A binder to this site on the Streptomyces barstar (barnase inhibitor) domain-containing protein faces two kinds of chemistry at once. The mostly helical surface carries several carboxylates, which are costly to pull out of water, beside a tryptophan and a stretch of glycine, alanine and proline with few side chains to grip.

The target sequence was: MPGDSLAALLAGTTPPGLYRWTPPTPAELAGLPGRAARAGRHAAVLDAAGVTGKAAFLARCAAALGLPAWFGHNWDALHDCLTDLSWWEAPRGRLIAVAGWPGLCRRDPGTAAGAAGVFEDAVAHWHGRPGPLTVLLTADPPAHEPRGEGEGGRGQDPGDPT

The starting design was an 80-residue minibinder: GHVRFRSREAAQRALKRIARYILMLMELYPETYPKEFYYDGVGTLQYVKDGKLSTFTVRGDTIYVESDDPEALELVRHNQ

Co-folded model of the target and the binder:
């Protein structure tokens, strides 16, 4: 991964995409929306910690992403919202950090697979369009070792992109 | 059975989500989900669960379900 950091994504050096990310500290994760806004981007943190089940995940999406009242709480509805996002002011692009991602994969691999597919398709939809979308499948920051060597890295595709 | 989606594209996206999920289950539970799997990337998915074949086919905006597994139709609904 070029840059190996959030800075490269916000500067536009790293292309939009679906990536794995380990924030170096909890503060860096919590500060993502403000930092993105200063870079002319919109970022939301979608916290999947403790989530089990499709319905709970989609409810978390609605709250964290500010989804409109017409959101139908299914994967197709999430796709529609993620390929719209017109309620975000994001002239230089959009980010979603999905916190607690490895835990969701362990607790409910079916929901994680569905979510990854929707995220992948949404990222592809924005390719070559203004305000492209990046999704960060986000691991927990280390609790006791806030070293700046950052676990920044190109995320793996969570599913086969066929 | 069958499940209607809002468009062909929605049905195709749902089929892709199902294919990814089955591939994951084949890795996690190979005795339940043997490596008998086919997905053409467009509109046809076949897999085996507990010895029961399921075939999902996109026609128009609809996924048609042919399966001996009584839970196959609900899997499609869960992927709407």
């Amino acid at each position: 991964m070029p840059g190996d950091s959030l800075a490269a994504l916000l500067a536009g050096t790293t292309p939009p995409g679906l990536y794995r990310w380990t924030p170096p500290t909890p503060a860096e994760l919590a500060g993502l929306p403000g930092r993105a806004a200063r870079a002319g981007r919109h970022a939301a943190v979608l916290d999947a910690a403790g989530v089990t089940g499709k319905a709970a995940f989609l409810a978390r999406c609605a709250a964290a992403l500010g989804l409109p009242a017409w959101f139908g709480h299914n994967w197709d509805a999430l796709h529609d919202c993620l390929t719209d996002l017109s309620w975000w002011e994001a002239p230089r692009g959009r980010l979603i950090a999905v916190a607690g991602w490895p835990g969701l994969c362990r607790r409910d691999p079916g929901t994680a697979a569905g979510a990854a597919g929707v995220f992948e398709d949404a990222v592809a939809h924005w390719h070559g369009r203004p305000g492209p979308l990046t999704v960060l499948l986000t691991a927990d920051p280390p609790a006791h070792e806030p070293r700046g060597e950052g676990e920044g890295g190109r995320g793996q595709d969570p599913g086969d992109p066929t | 059975g069958h499940v209607r989606f809002r468009s062909r594209e929605a049905a195709q996206r749902a089929l892709k989500r199902i294919a990814r999920y089955i591939l994951m289950l084949m890795e996690l539970y190979p005795e339940t989900y043997p490596k008998e799997f086919y997905y053409d990337g467009v509109g046809t998915l076949q897999y085996v669960k507990d010895g029961k074949l399921s075939t999902f086919t996109v026609r128009g905006d609809t996924i048609y379900v042919e399966s001996d597994d009584p839970e196959a139709l609900e899997l499609v609904r869960h992927n709407q």

None of these binders was made or assayed, so every structure and outcome here is a prediction.

In the starting model, the binder's first helix supplied most of the interface. Its R13, K16, R17 and R20, along with R6 in the preceding loop, paired with target carboxylates, while its Y21, M24 and L28 gathered around target P109. At the binder's C-terminus, H78 and Q80 added backbone hydrogen bonds. Each mutant was built on and compared with the template, meaning the best design up to that point, and mutated positions always belong to the binder.

R to Y at position 20 was predicted to be neutral. The arginine had formed a salt bridge with target E120, whereas the tyrosine hydrogen-bonded to that residue and lay against target G117. This looked like an even trade, and the starting design remained the template.

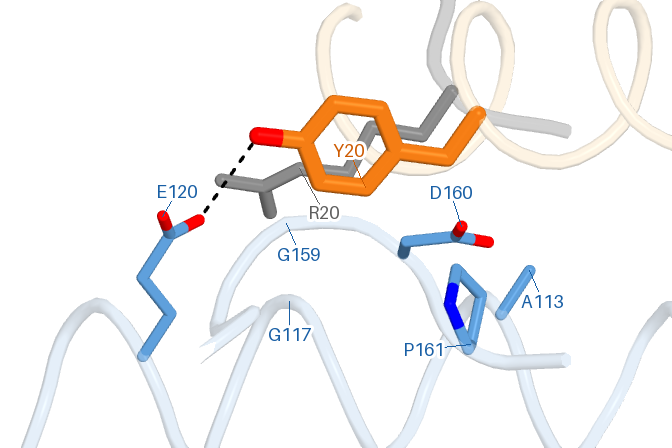
R to Y at position 20, with the old side chain gray, the new one orange and target residues, including A113, G117 and E120, blue. Each close-up shows one of several predicted models, with close polar atoms joined by dashes; some don't hold up in repeat predictions, and the text doesn't count them.

L to M at position 23 scored level with the template and was not kept. Neither side chain held a lasting contact with the target. A backbone hydrogen bond appeared between binder H78 and target W75, with no evident benefit.

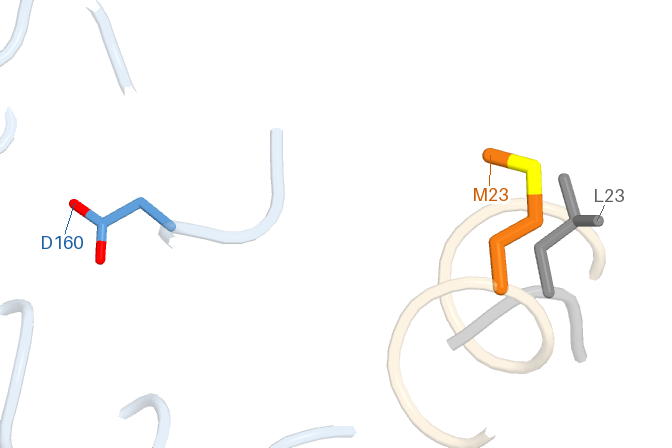
L to M at position 23, shown with target D160.

R to E at position 59 made the modelled interaction much stronger, and this mutant became the template. The position lies on the fourth strand, where neither residue engaged the target. Binder H78 gained a backbone hydrogen bond to target W75, but so had the neutral mutant at position 23, so the contacts do not explain the gain. An effect on the binder's own fold or charge distribution is possible.

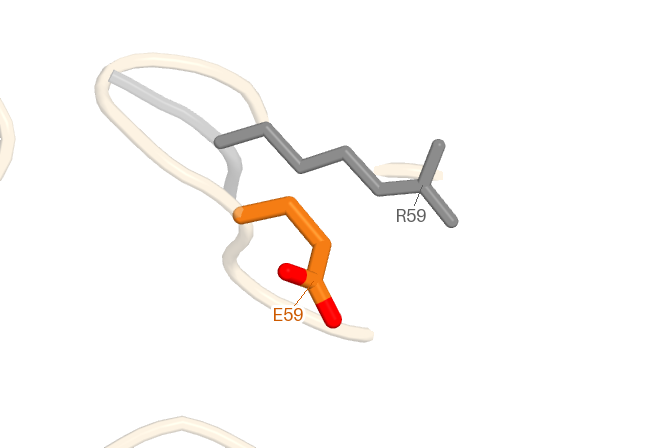
R to E at position 59, with no target residue near enough to draw.

Q to M at position 80 scored below the template. This terminal residue kept its backbone hydrogen bonds to target K54 and W75, but the bond from binder H78 to target W75 disappeared. Methionine may have altered how the tail settled, and glutamine stayed.

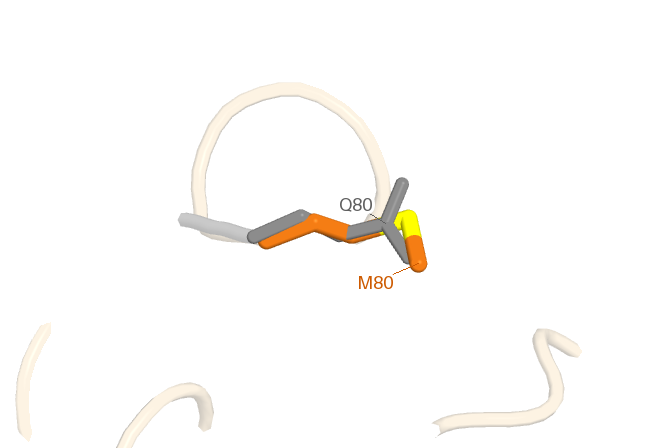
Q to M at position 80, with no target residue within drawing range.

R to Y at position 20, now alongside E59, was predicted to be beneficial and was carried forward. Here the arginine had rested on target A113 and A116 while pairing with E120. The tyrosine covered target A113, G117 and E120 and hydrogen-bonded to the glutamate. Binder M24 and L28 gained contacts with target A112 and P109, respectively, while binder Y21 left target A113 and binder H78 lost its bond to target W75. A flat ring can suit the exposed backbone at a glycine, though the earlier neutral result suggests that the advantage depended on context.

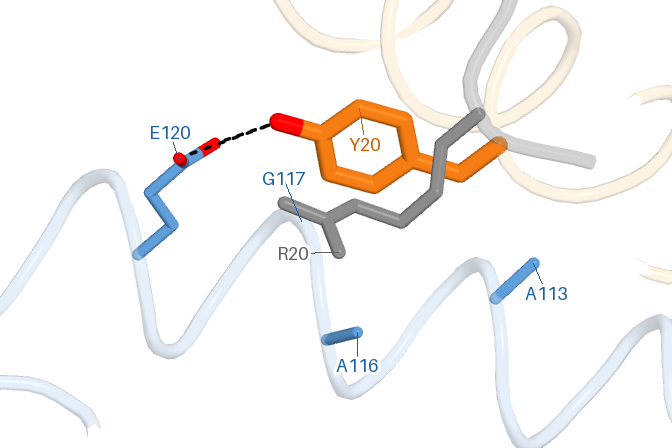
R to Y at position 20, beside target A113, A116, G117 and E120.

With K to R at position 16, the modelled interaction got much weaker. Lysine had bridged both E120 and D121 of the target, but arginine paired only with D121, and binder Y20 and M24 lost some packing. The charge was unchanged, so the bulkier guanidinium group probably fitted the acidic pair less well.

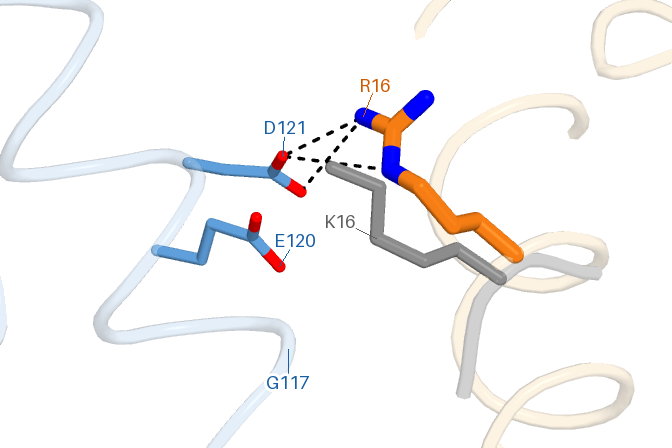
K to R at position 16, near target G117, E120 and D121.

R to Q at position 6 was predicted to be strongly deleterious. The loop lost its salt bridge to target D80, and the shorter, uncharged glutamine only grazed target D76 and D80. Binder R13 also lost its bridge to target D76, and packing around binder Y20 and M24 thinned, suggesting that R6 helped seat the helix.

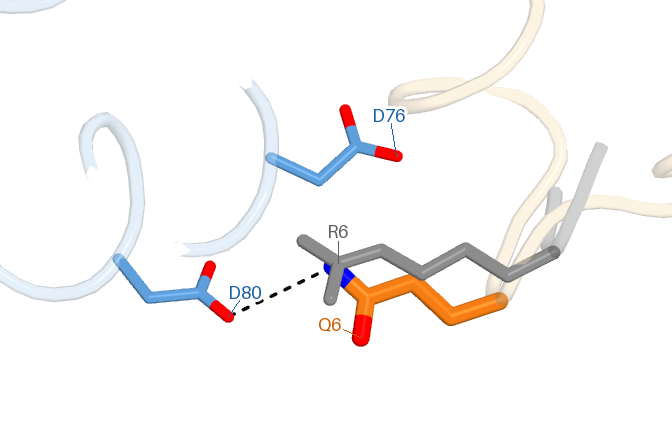
R to Q at position 6, with target D76 and D80.

Y to D at position 21 scored far below the template. The ring had lain over target P109 and G110, whereas the aspartate touched target A113 and the binder shifted. A small, charged group was presumably a poor replacement for an aromatic face on that largely nonpolar patch.

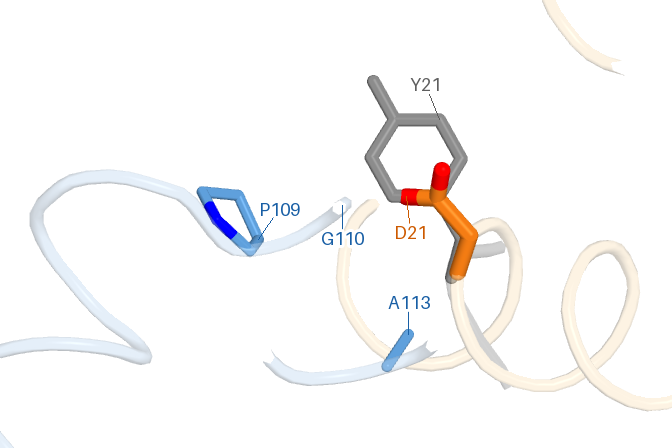
Y to D at position 21, alongside target P109, G110 and A113.

R to H at position 6 weakened the modelled interaction sharply. Histidine leaned on target D76 but did not replace the salt bridge to D80. Binder R13 again lost its pairing with target D76, and a new contact between binder Y21 and target A113 did not compensate. Both replacements at position 6 pointed to a need for arginine's reach and dependable charge.

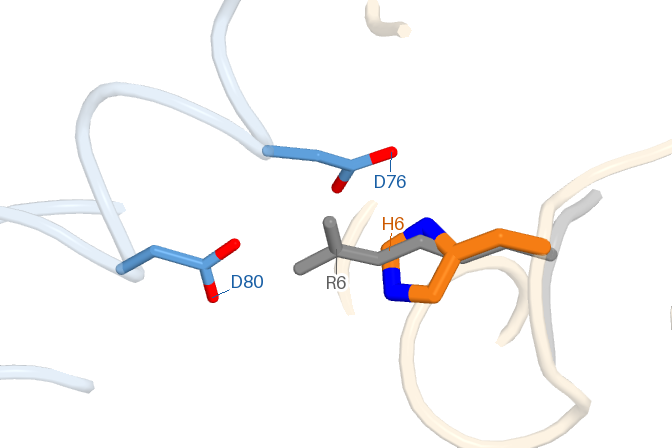
R to H at position 6, next to target D76 and D80.

R to F at position 13 came out far below the template. From the first helix, arginine had paired with target D76 and packed against H79 and D121. Phenylalanine found no stable contact, and the binder adopted a different pose, plausibly because a hydrocarbon ring offered nothing to those carboxylates.

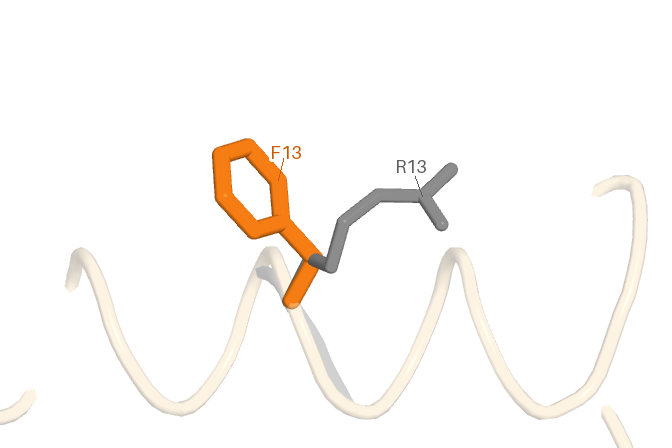
R to F at position 13, with the old binder laid onto the new pose and no target residue close enough to draw.

H to F at position 78 strengthened the modelled interaction and gave a new template. Histidine, in the second helix, had contacted only target K54, through packing and a backbone hydrogen bond. Phenylalanine kept both, reached target G110 and T111, and added a backbone hydrogen bond to W75. The larger, less polar ring apparently filled this spot well enough to outweigh some lost packing at binder Y20 and M24.

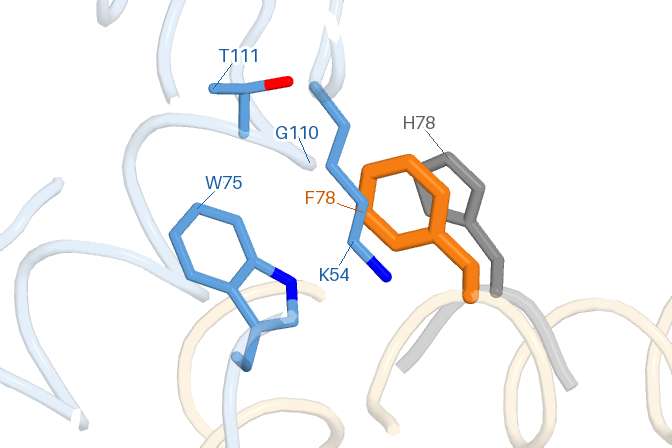
H to F at position 78, among target K54, W75, G110 and T111.

R to N at position 13 was predicted to be highly deleterious. The salt bridge to target D76 and the packing on H79 vanished, leaving a faint touch on target D121. Since an aromatic and a small polar residue had both fared badly, the position probably needed length and positive charge together.

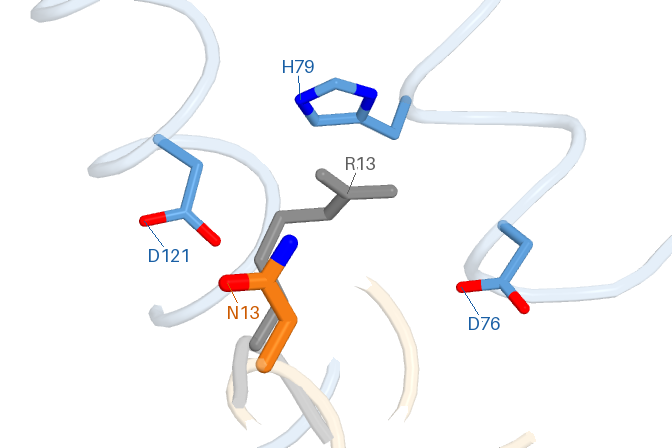
R to N at position 13, with target D76, H79 and D121.

K to R at position 16, repeated with F78 present, scored below the template. Once more the bridge to target E120 was lost and the one to D121 survived. Binder Y20 and Y21 gained packing on target A116 and A113, respectively, which may have softened the penalty this time.

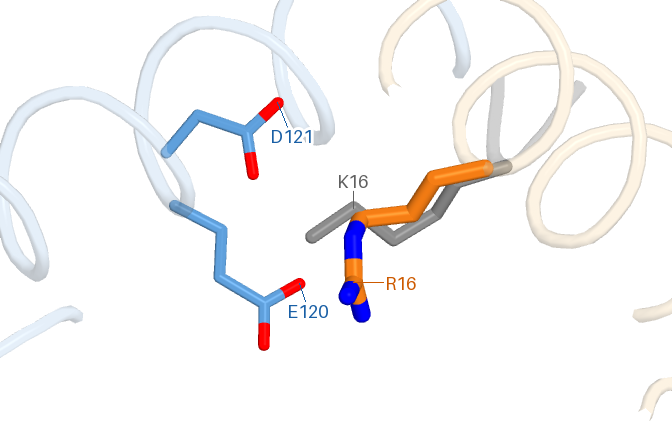
K to R at position 16, beside target E120 and D121.

After Y to N at position 20, the modelled interaction got weaker. Asparagine kept neither the packing on target G117 and E120 nor the hydrogen bond to E120, and binder L28 came away from target P109. The side chain was likely too short to span the gap.

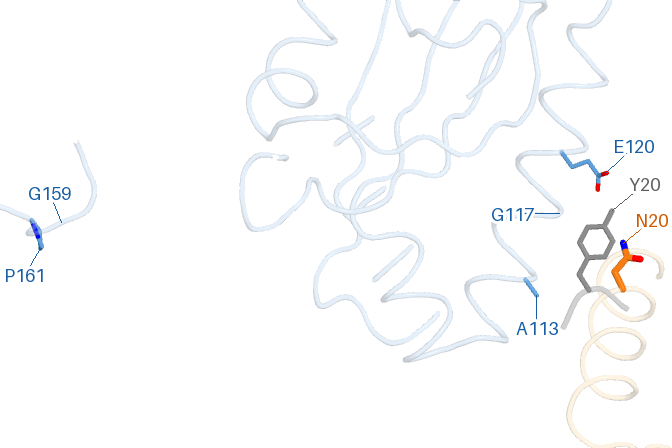
Y to N at position 20, with target residues including A113, G117 and E120.

A to L at position 10 was neutral in the prediction and was not adopted. Leucine, in the first helix, packed against target D76, which alanine had only brushed. Binder R13 gained a hydrogen bond to target H79, and binder M24 reached target A112. However, binder R6 lost its bridge to target D80, and binder R13 and R17 shed some packing, so the changes may have cancelled.

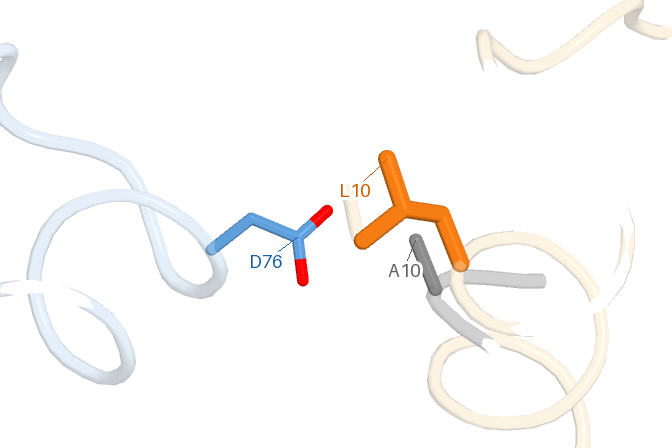
A to L at position 10, shown with target D76.

F to P at position 5 left the modelled interaction much weaker. This loop phenylalanine had only skimmed target D76, and proline made no consistent contact. Yet binder R13, R17 and Y21 lost packing on target D121, G114 and P109, respectively. The damage was probably indirect, as proline both removes the ring and constrains the backbone leading into the helix.

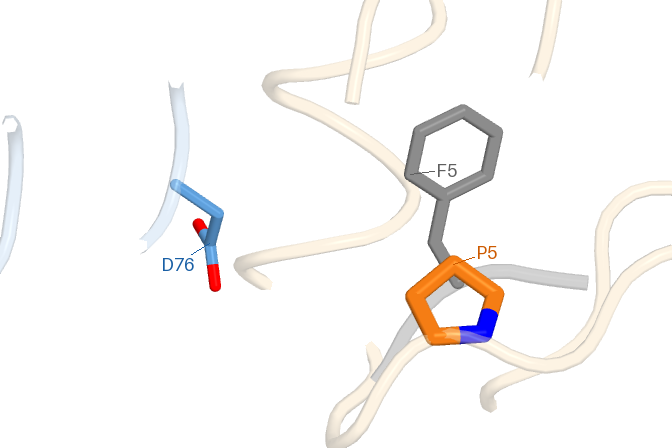
F to P at position 5, near target D76.

N to D at position 79 scored far below the template. The asparagine, in the second helix, had lightly touched target W75 and G114. Aspartate made a backbone hydrogen bond to target K54, and binder K16 and Y20 gained packing. But binder F78 lost its packing on target K54 and its bond to W75, and binder R17 left target V118. Adding negative charge near an acidic surface may have unsettled this corner.

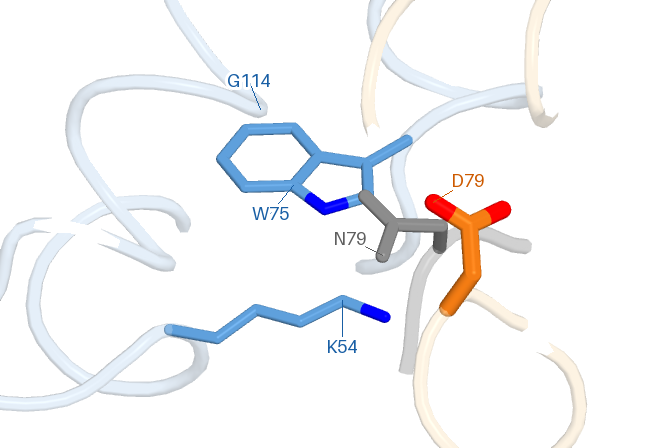
N to D at position 79, with target K54, W75 and G114.

Y to R at position 20, a reversion, scored about the same as the template, so tyrosine stayed. Arginine replaced the hydrogen bond to target E120 with a salt bridge and lay along target A113, A116 and G117, while binder Y21 regained target A113. Either long side chain seemed able to cover the helix and reach the glutamate.

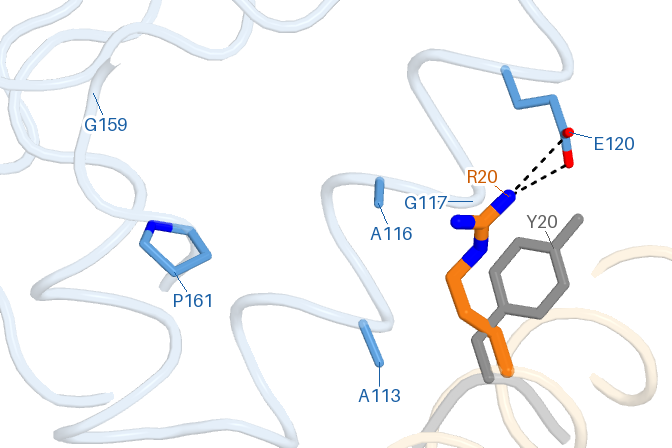
Y to R at position 20, with target residues including A113, A116, G117 and E120.

The best design therefore carried R to Y at position 20, R to E at position 59 and H to F at position 78. It scored far above the start, and its interface was predicted with confidence.

Its sequence was: GHVRFRSREAAQRALKRIAYYILMLMELYPETYPKEFYYDGVGTLQYVKDGKLSTFTVEGDTIYVESDDPEALELVRFNQ

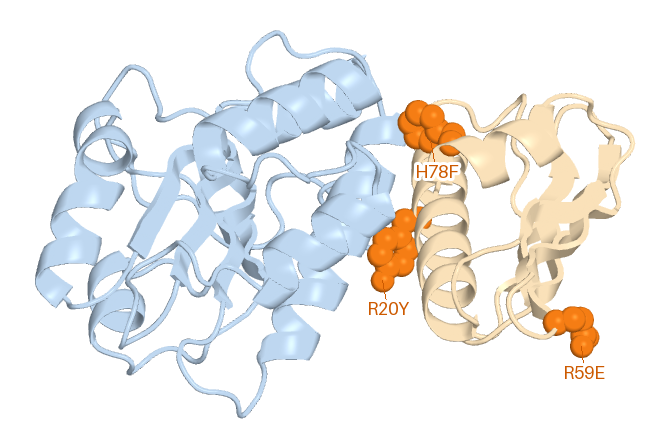
The whole final complex, with the target pale blue, the binder pale orange and the side chains that differ from the start as orange spheres.

For this target, the predictions favored long cationic side chains matched to particular carboxylates: binder R6 to target D80, binder R13 and R17 to target D76, and binder K16 to target E120 and D121. They also favored aromatic rings over the target's small residues, with binder Y21 on target P109 and G110 and binder F78 on target G110 and T111. Position 20 suited a long residue with a polar tip, either tyrosine or arginine. Binder M24 and L28 completed the nonpolar patch, although they, like R17, were never varied. Away from the interface, binder E59 was strongly favored for reasons the contacts did not reveal.

The predictions argued against shortening or neutralizing binder R6 and R13, treating arginine as equivalent to lysine at position 16, and placing aspartate at position 21 or 79. They also favored keeping binder F5 over proline and Q80 over methionine, even though those side chains had little direct contact with the target.